# Point mutations in an antibody Fv modelled against a TerB family protein

The target was a TerB family tellurite resistance protein from Capnocytophaga.

Target sequence: MMTDRKQLLLDLILLRGKTQDIKKELSKYSWDSVSPIVKIDTQSMIFVLTKYIKGEISTDELEEWANLVECRDDIEIPSLIQEFIFELANPEINGDITKKKVNDYVKALECENI

Starting Fv, with each chain numbered sequentially: VH: QVQLQESGPGLVKPSETLSLTCTVSGFSISLYYWHWVRQAPGKGLEWLGVINSDGTTNYNTPFTSRLTISVDTSKNQFSLKLSSVTAADTAVYYCARDYLTYFDHWGQGTLVTVSS VL: EIVLTQSPDFQSVTPKEKVTITCRASQSVDGFLHWYQQKPDQSPKLLIKHADLLQSGIPSRFSGSGSGTDFTLTINSLEAEDAATYYCQQGIDYPYTFGQGTKLEIK

Here is the predicted structure of the unmutated complex.
Amino acid sequence: MMTDRKQLLLDLILLRGKTQDIKKELSKYSWDSVSPIVKIDTQSMIFVLTKYIKGEISTDELEEWANLVECRDDIEIPSLIQEFIFELANPEINGDITKKKVNDYVKALECENI
Amino acid sequence: QVQLQESGPGLVKPSETLSLTCTVSGFSISLYYWHWVRQAPGKGLEWLGVINSDGTTNYNTPFTSRLTISVDTSKNQFSLKLSSVTAADTAVYYCARDYLTYFDHWGQGTLVTVSS
Amino acid sequence: EIVLTQSPDFQSVTPKEKVTITCRASQSVDGFLHWYQQKPDQSPKLLIKHADLLQSGIPSRFSGSGSGTDFTLTINSLEAEDAATYYCQQGIDYPYTFGQGTKLEIK
């Protein structure tokens, strides 16, 4: 039974399941979208960052998630969230991912209330 | 508006099972982390355990053999069962949402008395 | 298990005065230290999250500071309604733990 595209994108945004499995299922749909199907909001972003802070996902898994989300046209990403996703996806440019850095992102997201 | 409400019997006999349900409204229980915390009369707060959105649990060490936390996503509820209770389990029991390692919403609490 | 030790256990305070409560952790909790207020017969209420970030709706007279093992909650100008028990809580590792509490009373 195939999960529909919107549900797969929501699972990706919330990191519900392994990124490789979600990526595999999403490959059955066109990459091209005229408009976004889903949006990352502050709550969703904080939920994934919390998985990292609690140790449920590794630094590499958070980076992989950030890369997968950044590359998709069918996910709407607010500008502050996009900035943090870019930084997480590019640790060679922006420095290593740490709990302190991720907590700083959470503090910024809570202050913006977006 | 996120709201949490505990429900269940207020009186439990020794050696029986304490059973409570937390009903969540205004937010999906399939996100974030859901905890039980208790407070014995005149005492401080004691963390009991957590259930994650994926159904996995972590229990405080003294309770690992007696505590079960479960979730029912169709009812937007999570539950506590504490077996083999004694008078030492008399407390106010709170359910709470862990938003980012802190408890931003708490139920009003329910007193459970363990007495013959 | 991370033990949190609050000081003082109890303090009787005059309105308008500054109150300082400390919380010391048995090992580093980084910035994952949170403060709650609990009035008699009420649920705990979040005041300060992540050591120094004021929760929405909490009066600005409350502030927090610290990192690692040593943390402080400050009430700059105590009001009568601030009579309560205050708890710190660490969120870095399970089991989550609370300090033993600090009870503030009005003189």
């Amino acid at each position: 039974m195939m999960t529909d595209r919107k549900q797969l994108l929501l699972d990706l945004i919330l990191l519900r399941g392994k990124t490789q499995d979600i990526k595999k299922e999403l490959s059955k749909y066109s990459w091209d979208s005229v408009s976004p199907i889903v949006k990352i909001d502050t709550q969703s972003m904080i939920f994934v960052l919390t998985k990292y802070i609690k140790g449920e996902i590794s630094t590499d898994e958070l980076e992989e998630w950030a890369n997968l989300v950044e590359c998709r046209d069918d996910i709407e990403i607010p500008s502050l969230i996009q900035e943090f996703i870019f930084e997480l996806a590019n640790p060679e440019i922006n420095g290593d991912i740490t709990k302190k850095k991720v907590n700083d992102y959470v503090k910024a997201l809570e202050c913006e209330n977006i | 508006q996120v709201q949490l409400q505990e429900s269940g019997p207020g009186l439990v006999k020794p050696s029986e099972t304490l059973s409570l349900t937390c009903t969540v409204s205004g937010f999906s229980i399939s996100l974030y982390y859901w905890h039980w915390v208790r407070q014995a009369p005149g005492k401080g707060l004691e963390w009991l355990g957590v259930i994650n959105s994926d159904g996995t649990t972590n229990y405080n060490t003294p309770f690992t053999s007696r505590l079960t936390i479960s979730v029912d996503t169709s009812k937007n509820q999570f539950s506590l069962k504490l077996s083999s209770v004694t008078a030492a389990d008399t407390a106010v029991y709170y359910c709470a949402r862990d938003y980012l390692t802190y408890f931003d919403h708490w139920g009003q609490g329910t007193l459970v008395t363990v007495s013959s | 298990e991370i033990v949190l030790t609050q000081s003082p256990d109890f303090q009787s305070v005059t309105p308008k005065e500054k109150v300082t409560i400390t919380c010391r952790a048995s090992q580093s909790v980084d910035g994952f230290l949170h403060w709650y207020q609990q009035k008699p017969d009420q649920s705990p209420k979040l005041l300060i999250k992540h050591a120094d970030l004021l929760q929405s709706g909490i009066p600005s007279r409350f502030s927090g500071s610290g990192s690692g093992t040593d943390f402080t909650l400050t009430i700059n100008s105590l009001e009568a309604e601030d009579a309560a028990t205050y708890y710190c809580q660490q969120g870095i590792d399970y089991p989550y733990t609370f300090g033993q509490g600090t009870k503030l009373e009005i003189k």

All structures and outcomes described here were computed, and none was tested by experiment.

## Light F32S

The first variant put serine in place of light F32, a CDR-L1 residue that rested against target I53 and N103. The modelled interaction was essentially unchanged, and the starting design remained the parent sequence. Serine only grazed target N103, but light K49 and H50 gained contacts with target E110, and light L53 with target C111. These may have offset the loss of the ring.

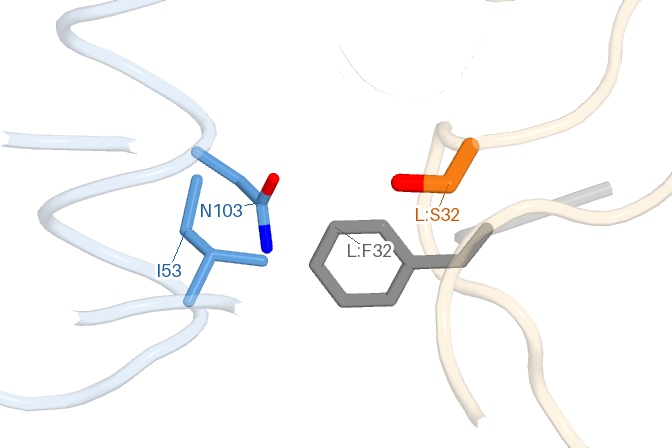
Light F32S beside target I53 and N103, with the old side chain in gray, the new one in orange and target residues in blue. Here and below, any dashes link polar atoms that lie close in one sampled model; only those that persist from model to model count as bonds in the text.

## Heavy N52Y

Heavy N52 in CDR-H2, which made only glancing contact with target E56, was changed to tyrosine. The modelled interaction became far weaker, and the mutation was discarded. The variant could not be placed reliably on the target, so its contacts offered no explanation, although the site may have had too little room for a large ring.

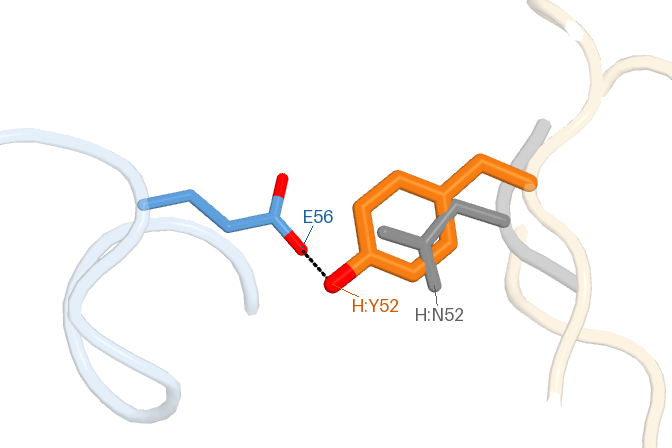
Heavy N52Y with target E56.

## Light Y96W

Tryptophan replaced light Y96, a CDR-L3 residue hydrogen-bonded to target K54. This weakened the modelled interaction, and tyrosine was retained. No dependable binding geometry emerged. Tryptophan is larger and lacks the hydroxyl, so it probably could not accept the same hydrogen bond from the lysine.

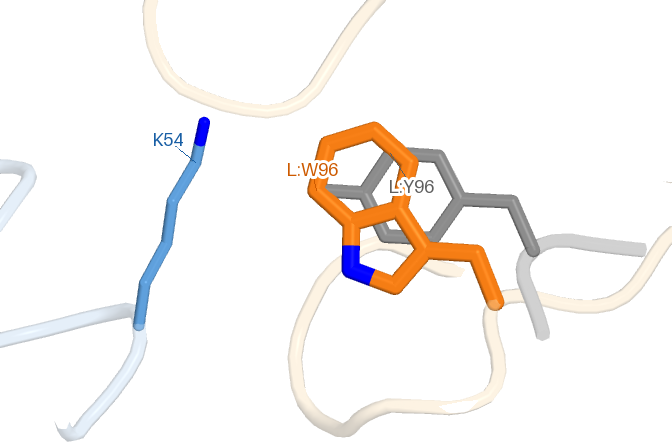
Light Y96W with target K54.

## Heavy Y32H

In CDR-H1, heavy Y32 lay against target F47 and hydrogen-bonded to the backbone of target Q43. Its mutation to histidine left the modelled interaction about as strong as before, and the parent sequence stood. Histidine scarcely reached target F47, and heavy S30 lost its backbone hydrogen bond with target R16. Compensation may have come from heavy N52 bonding to target E56 and light H50 meeting target V106.

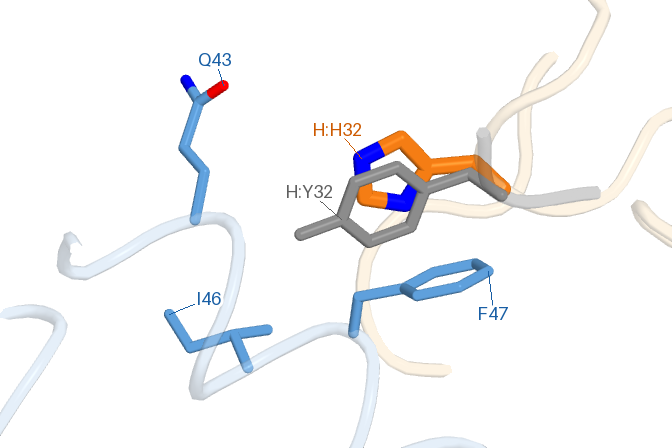
Heavy Y32H with target Q43, I46 and F47.

## Heavy S53G

Heavy S53 in CDR-H2, which just brushed target F47, was reduced to glycine. Predicted strength held level, and the mutation was not adopted. Glycine lay at the edge of target R16, while heavy D54 gained a salt bridge to that arginine and heavy N52 settled against target F47. Contacts from heavy L100, heavy Y102 and light D52 to target I46, E110 and K107, respectively, were lost, apparently balancing the gains.

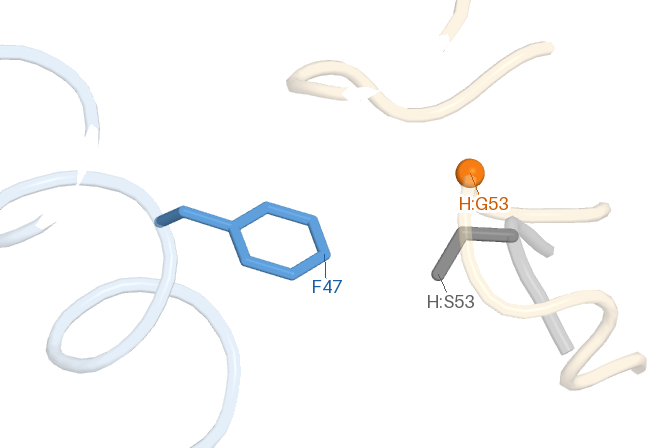
Heavy S53G with target F47.

## Heavy Y33D

Aspartate was substituted for heavy Y33, a CDR-H1 residue that lay across target F47, T50, K54 and E56 and hydrogen-bonded to the last of these. The result was a much weaker modelled interaction, and the variant was set aside. Its position on the target was too uncertain to assign contacts. The likely costs were the loss of a broad aromatic surface and a new negative charge near target E56.

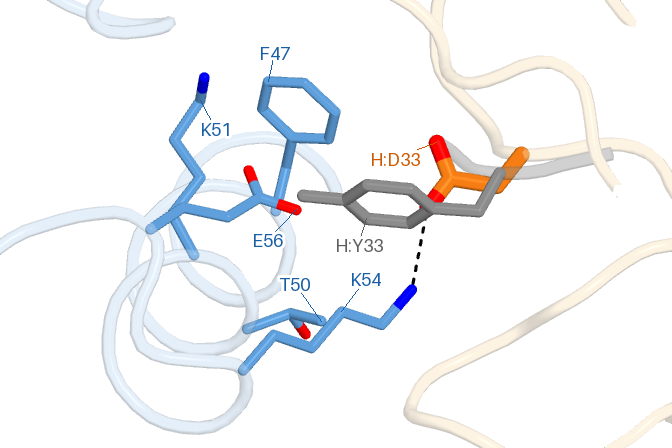
Heavy Y33D with target F47, T50, K51, K54 and E56.

## Heavy F27E

Heavy F27 in CDR-H1, in marginal contact with target Q43, became glutamate. The modelled interaction showed no appreciable change, so the parent sequence was kept. Glutamate found no consistent partner, while heavy N52 gained a hydrogen bond to target E56. The phenylalanine had apparently contributed little to the interface.

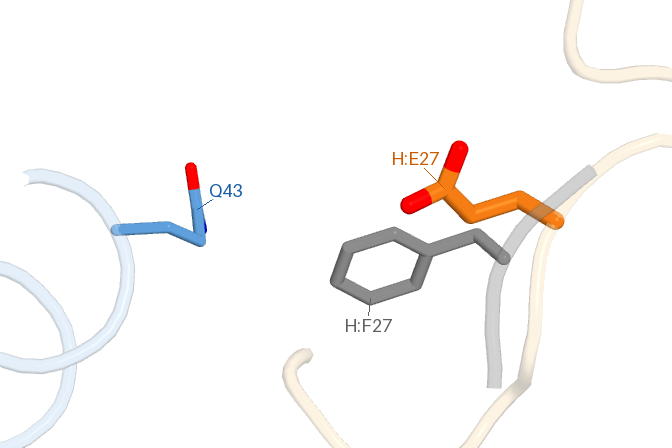
Heavy F27E with target Q43.

## Heavy Y33Q

Heavy Y33 was next changed to glutamine, removing the side chain that covered target F47, T50 and K54 and bonded to target E56. The modelled interaction weakened sharply, and tyrosine stayed. As with aspartate, no trustworthy complex was obtained. Because glutamine is neutral, charge repulsion could not account for both results, which pointed to the loss of the tyrosine itself as the shared cause.

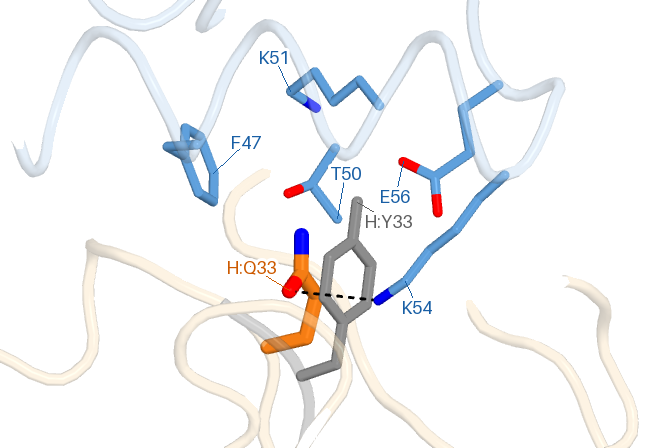
Heavy Y33Q with target F47, T50, K51, K54 and E56.

## Light L53E

Glutamate replaced light L53, a CDR-L2 residue that only skimmed target K107, E110 and C111. The modelled interaction grew stronger, and this variant became the parent sequence. Light E53 formed a salt bridge with target K107, suggesting that a complementary charge suited this site better than a loosely placed hydrophobic group.

The heavy chain contacts also shifted. Heavy D54 gained a salt bridge to target R16 and heavy L31 met target Q43. Meanwhile, heavy S30 lost its backbone bond with target R16, heavy L100 its contact with target I46, and heavy Y102 its bond to target E110.

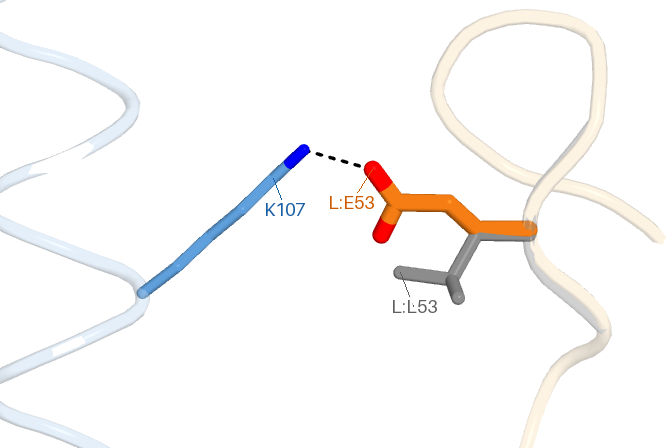
Light L53E with target K107, the old binder superimposed on the new pose.

## Heavy N52Y in the light L53E background

In the new parent sequence, heavy N52 leaned on target F47, and it was again mutated to tyrosine. A weaker modelled interaction followed, and asparagine was kept. The ring lay against target E56, and nearby heavy D54 lost both its salt bridge to target R16 and its contact with target F47. Heavy F27, S30 and Y32 gained contacts, but these seemingly did not make up for the disturbance of CDR-H2 by a bulkier residue.

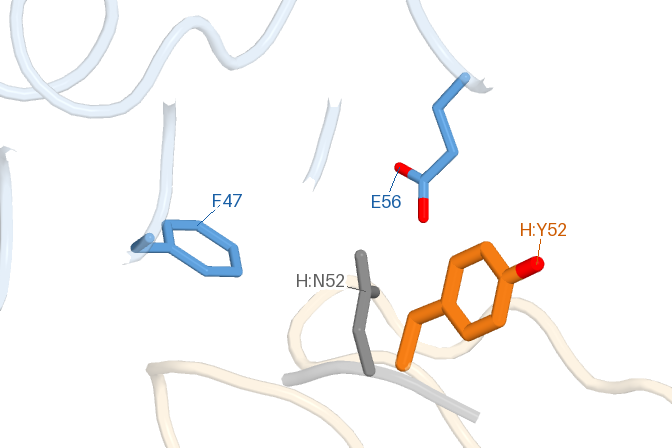
Heavy N52Y with target F47 and E56.

## Heavy L100Y

Heavy L100 in CDR-H3 touched target V106 and made a backbone hydrogen bond with target K54. Exchanging it for tyrosine strengthened the modelled interaction, and the mutation joined light L53E in the parent sequence.

Tyrosine preserved both contacts, extended over target I46, T50, I53 and N103, and hydrogen-bonded to that asparagine. It probably filled a largely nonpolar patch between two helical segments more completely than leucine had, with a polar partner available for its hydroxyl. Elsewhere, heavy S30, N52 and Y102 gained hydrogen bonds to target R16, E56 and E110, respectively, while heavy L31 and D54 lost some packing.

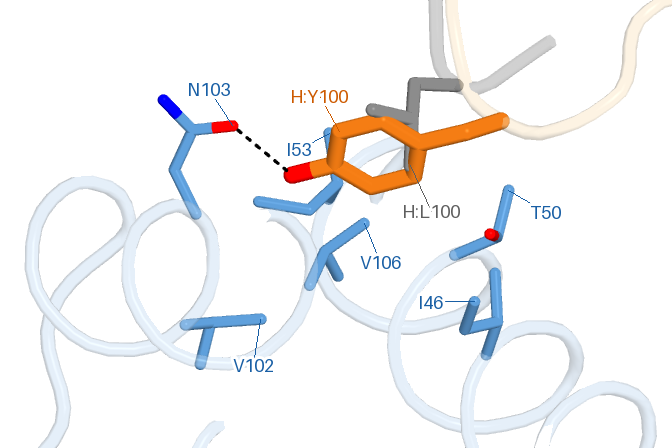
Heavy L100Y with target I46, T50, I53, V102, N103 and V106.

## Heavy Y33D in the light L53E, heavy L100Y background

Heavy Y33 still spanned target F47, T50, K54 and E56, with its hydrogen bond intact, when aspartate was introduced again. The modelled interaction was far weaker than that of the parent sequence, and the mutation was dropped.

Aspartate formed a salt bridge with target K54 but sat close to the like charge of target E56, as did heavy D54. Heavy Y100 and light Y96 lost their hydrogen bonds to target K54, and heavy N52 its bond to target E56. The new ion pair, even with another between light D52 and target K107, appeared to be a poor substitute for the ring and the surrounding hydrogen bonds.

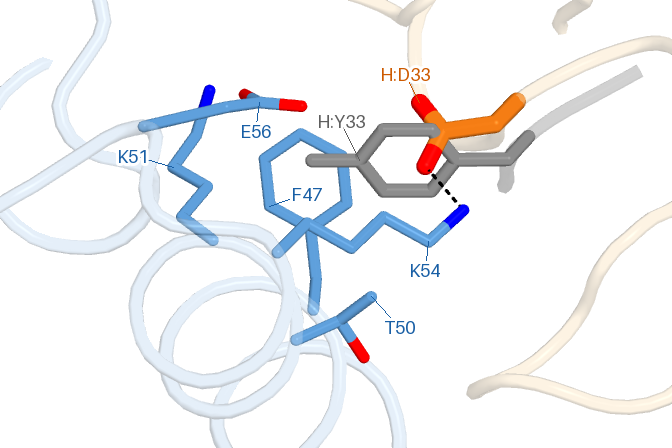
Heavy Y33D with target F47, T50, K51, K54 and E56.

## Heavy N52I

Isoleucine took the place of heavy N52, which by then hydrogen-bonded to target E56. The modelled interaction lost strength, and the parent sequence was retained. Isoleucine rested on target F47 but could not supply that bond. Heavy Y100 also lost its backbone bond with target K54, and light I92 and D93 lost polar contacts with target K99. Together with the tyrosine variants, this suggested that the position suited a compact polar residue.

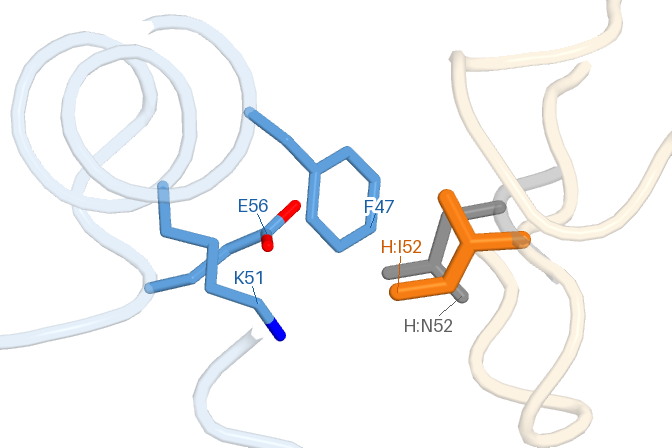
Heavy N52I with target F47, K51 and E56.

## Heavy F27I

Heavy F27, which lay against target Q43 in this parent sequence, was mutated to isoleucine. The modelled interaction stayed about the same, and the mutation was not carried forward. Like glutamate before it, isoleucine made no persistent target contact. Tolerance of such different residues implied a peripheral position.

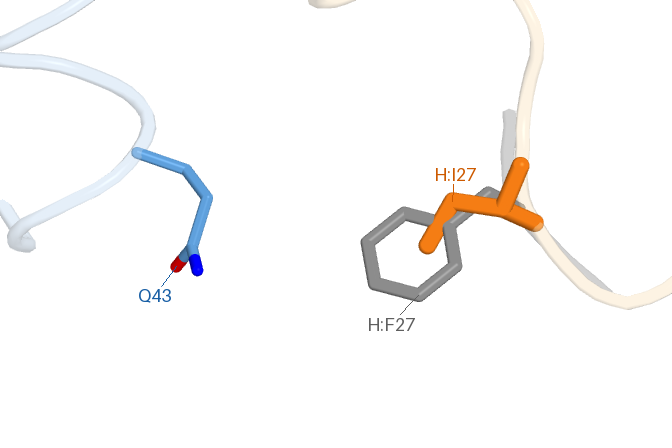
Heavy F27I with target Q43.

## Heavy Y32F

Heavy Y32, hydrogen-bonded to target Q43, was converted to phenylalanine, which lacks the hydroxyl. The modelled interaction became stronger, and the mutation was kept. The ring settled against target Q43 and F47, heavy L31 regained contact with target F47, and heavy S30 added a hydrogen bond to target R16. Light I92 lost its backbone bond with target K99.

Nonpolar packing near target F47 was probably worth more than the hydrogen bond. This fitted the lack of gain from the smaller, more polar histidine, although that mutation had been made in an earlier parent sequence.

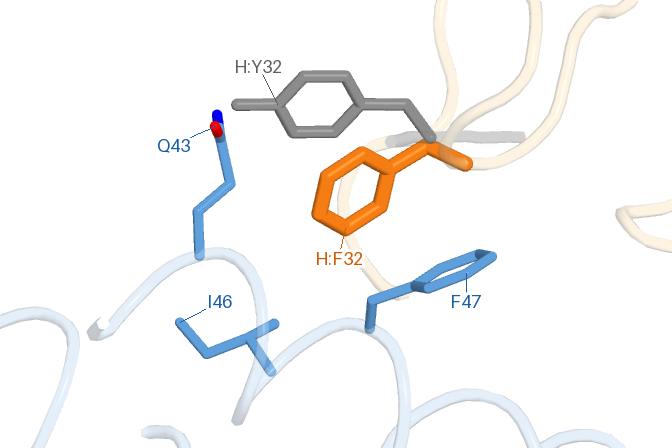
Heavy Y32F with target Q43, I46 and F47.

## Light L53E, heavy L100Y and heavy Y32F together

The best design overall carried light L53E, heavy L100Y and heavy Y32F. Its interface was predicted with confidence, and its modelled interaction was far stronger than that of the starting Fv.

Final sequence: VH: QVQLQESGPGLVKPSETLSLTCTVSGFSISLFYWHWVRQAPGKGLEWLGVINSDGTTNYNTPFTSRLTISVDTSKNQFSLKLSSVTAADTAVYYCARDYYTYFDHWGQGTLVTVSS VL: EIVLTQSPDFQSVTPKEKVTITCRASQSVDGFLHWYQQKPDQSPKLLIKHADELQSGIPSRFSGSGSGTDFTLTINSLEAEDAATYYCQQGIDYPYTFGQGTKLEIK

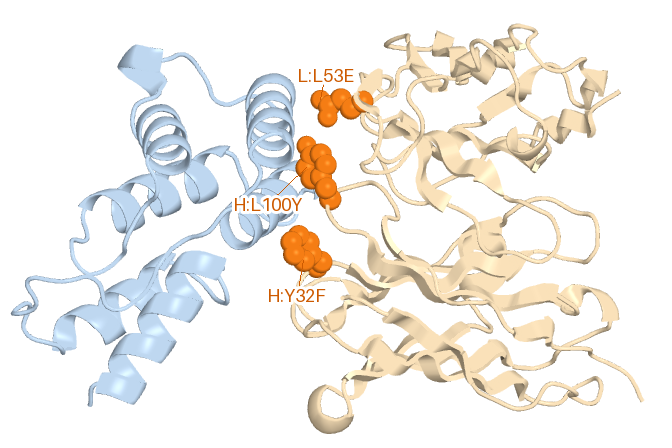
The whole final complex, with the target in pale blue, the binder in pale orange and the side chains that differ from the start as orange spheres.

The predictions favored aromatic side chains along the target's helical surface from Q43 to K54. These were phenylalanine at heavy 32 against target Q43 and F47, tyrosine at heavy 33 over target T50, K54 and E56, and tyrosine at heavy 100 reaching across to target N103 and V106. Polar contacts surrounded this packing. Target K54 was held by a salt bridge from heavy D98 and hydrogen bonds with light Y94 and Y96, target R16 by heavy S30, and target E110 by heavy Y102 and light H50. Glutamate was favored at light 53, opposite target K107, despite the nearby negative charge of target E110.

Heavy 27, heavy 53 and light 32 tolerated the mutations tried without benefiting from them. The predictions disfavored bulky or hydrophobic replacements for heavy N52, tryptophan at light 96 and, most consistently by a wide margin, smaller polar or acidic residues in place of heavy Y33.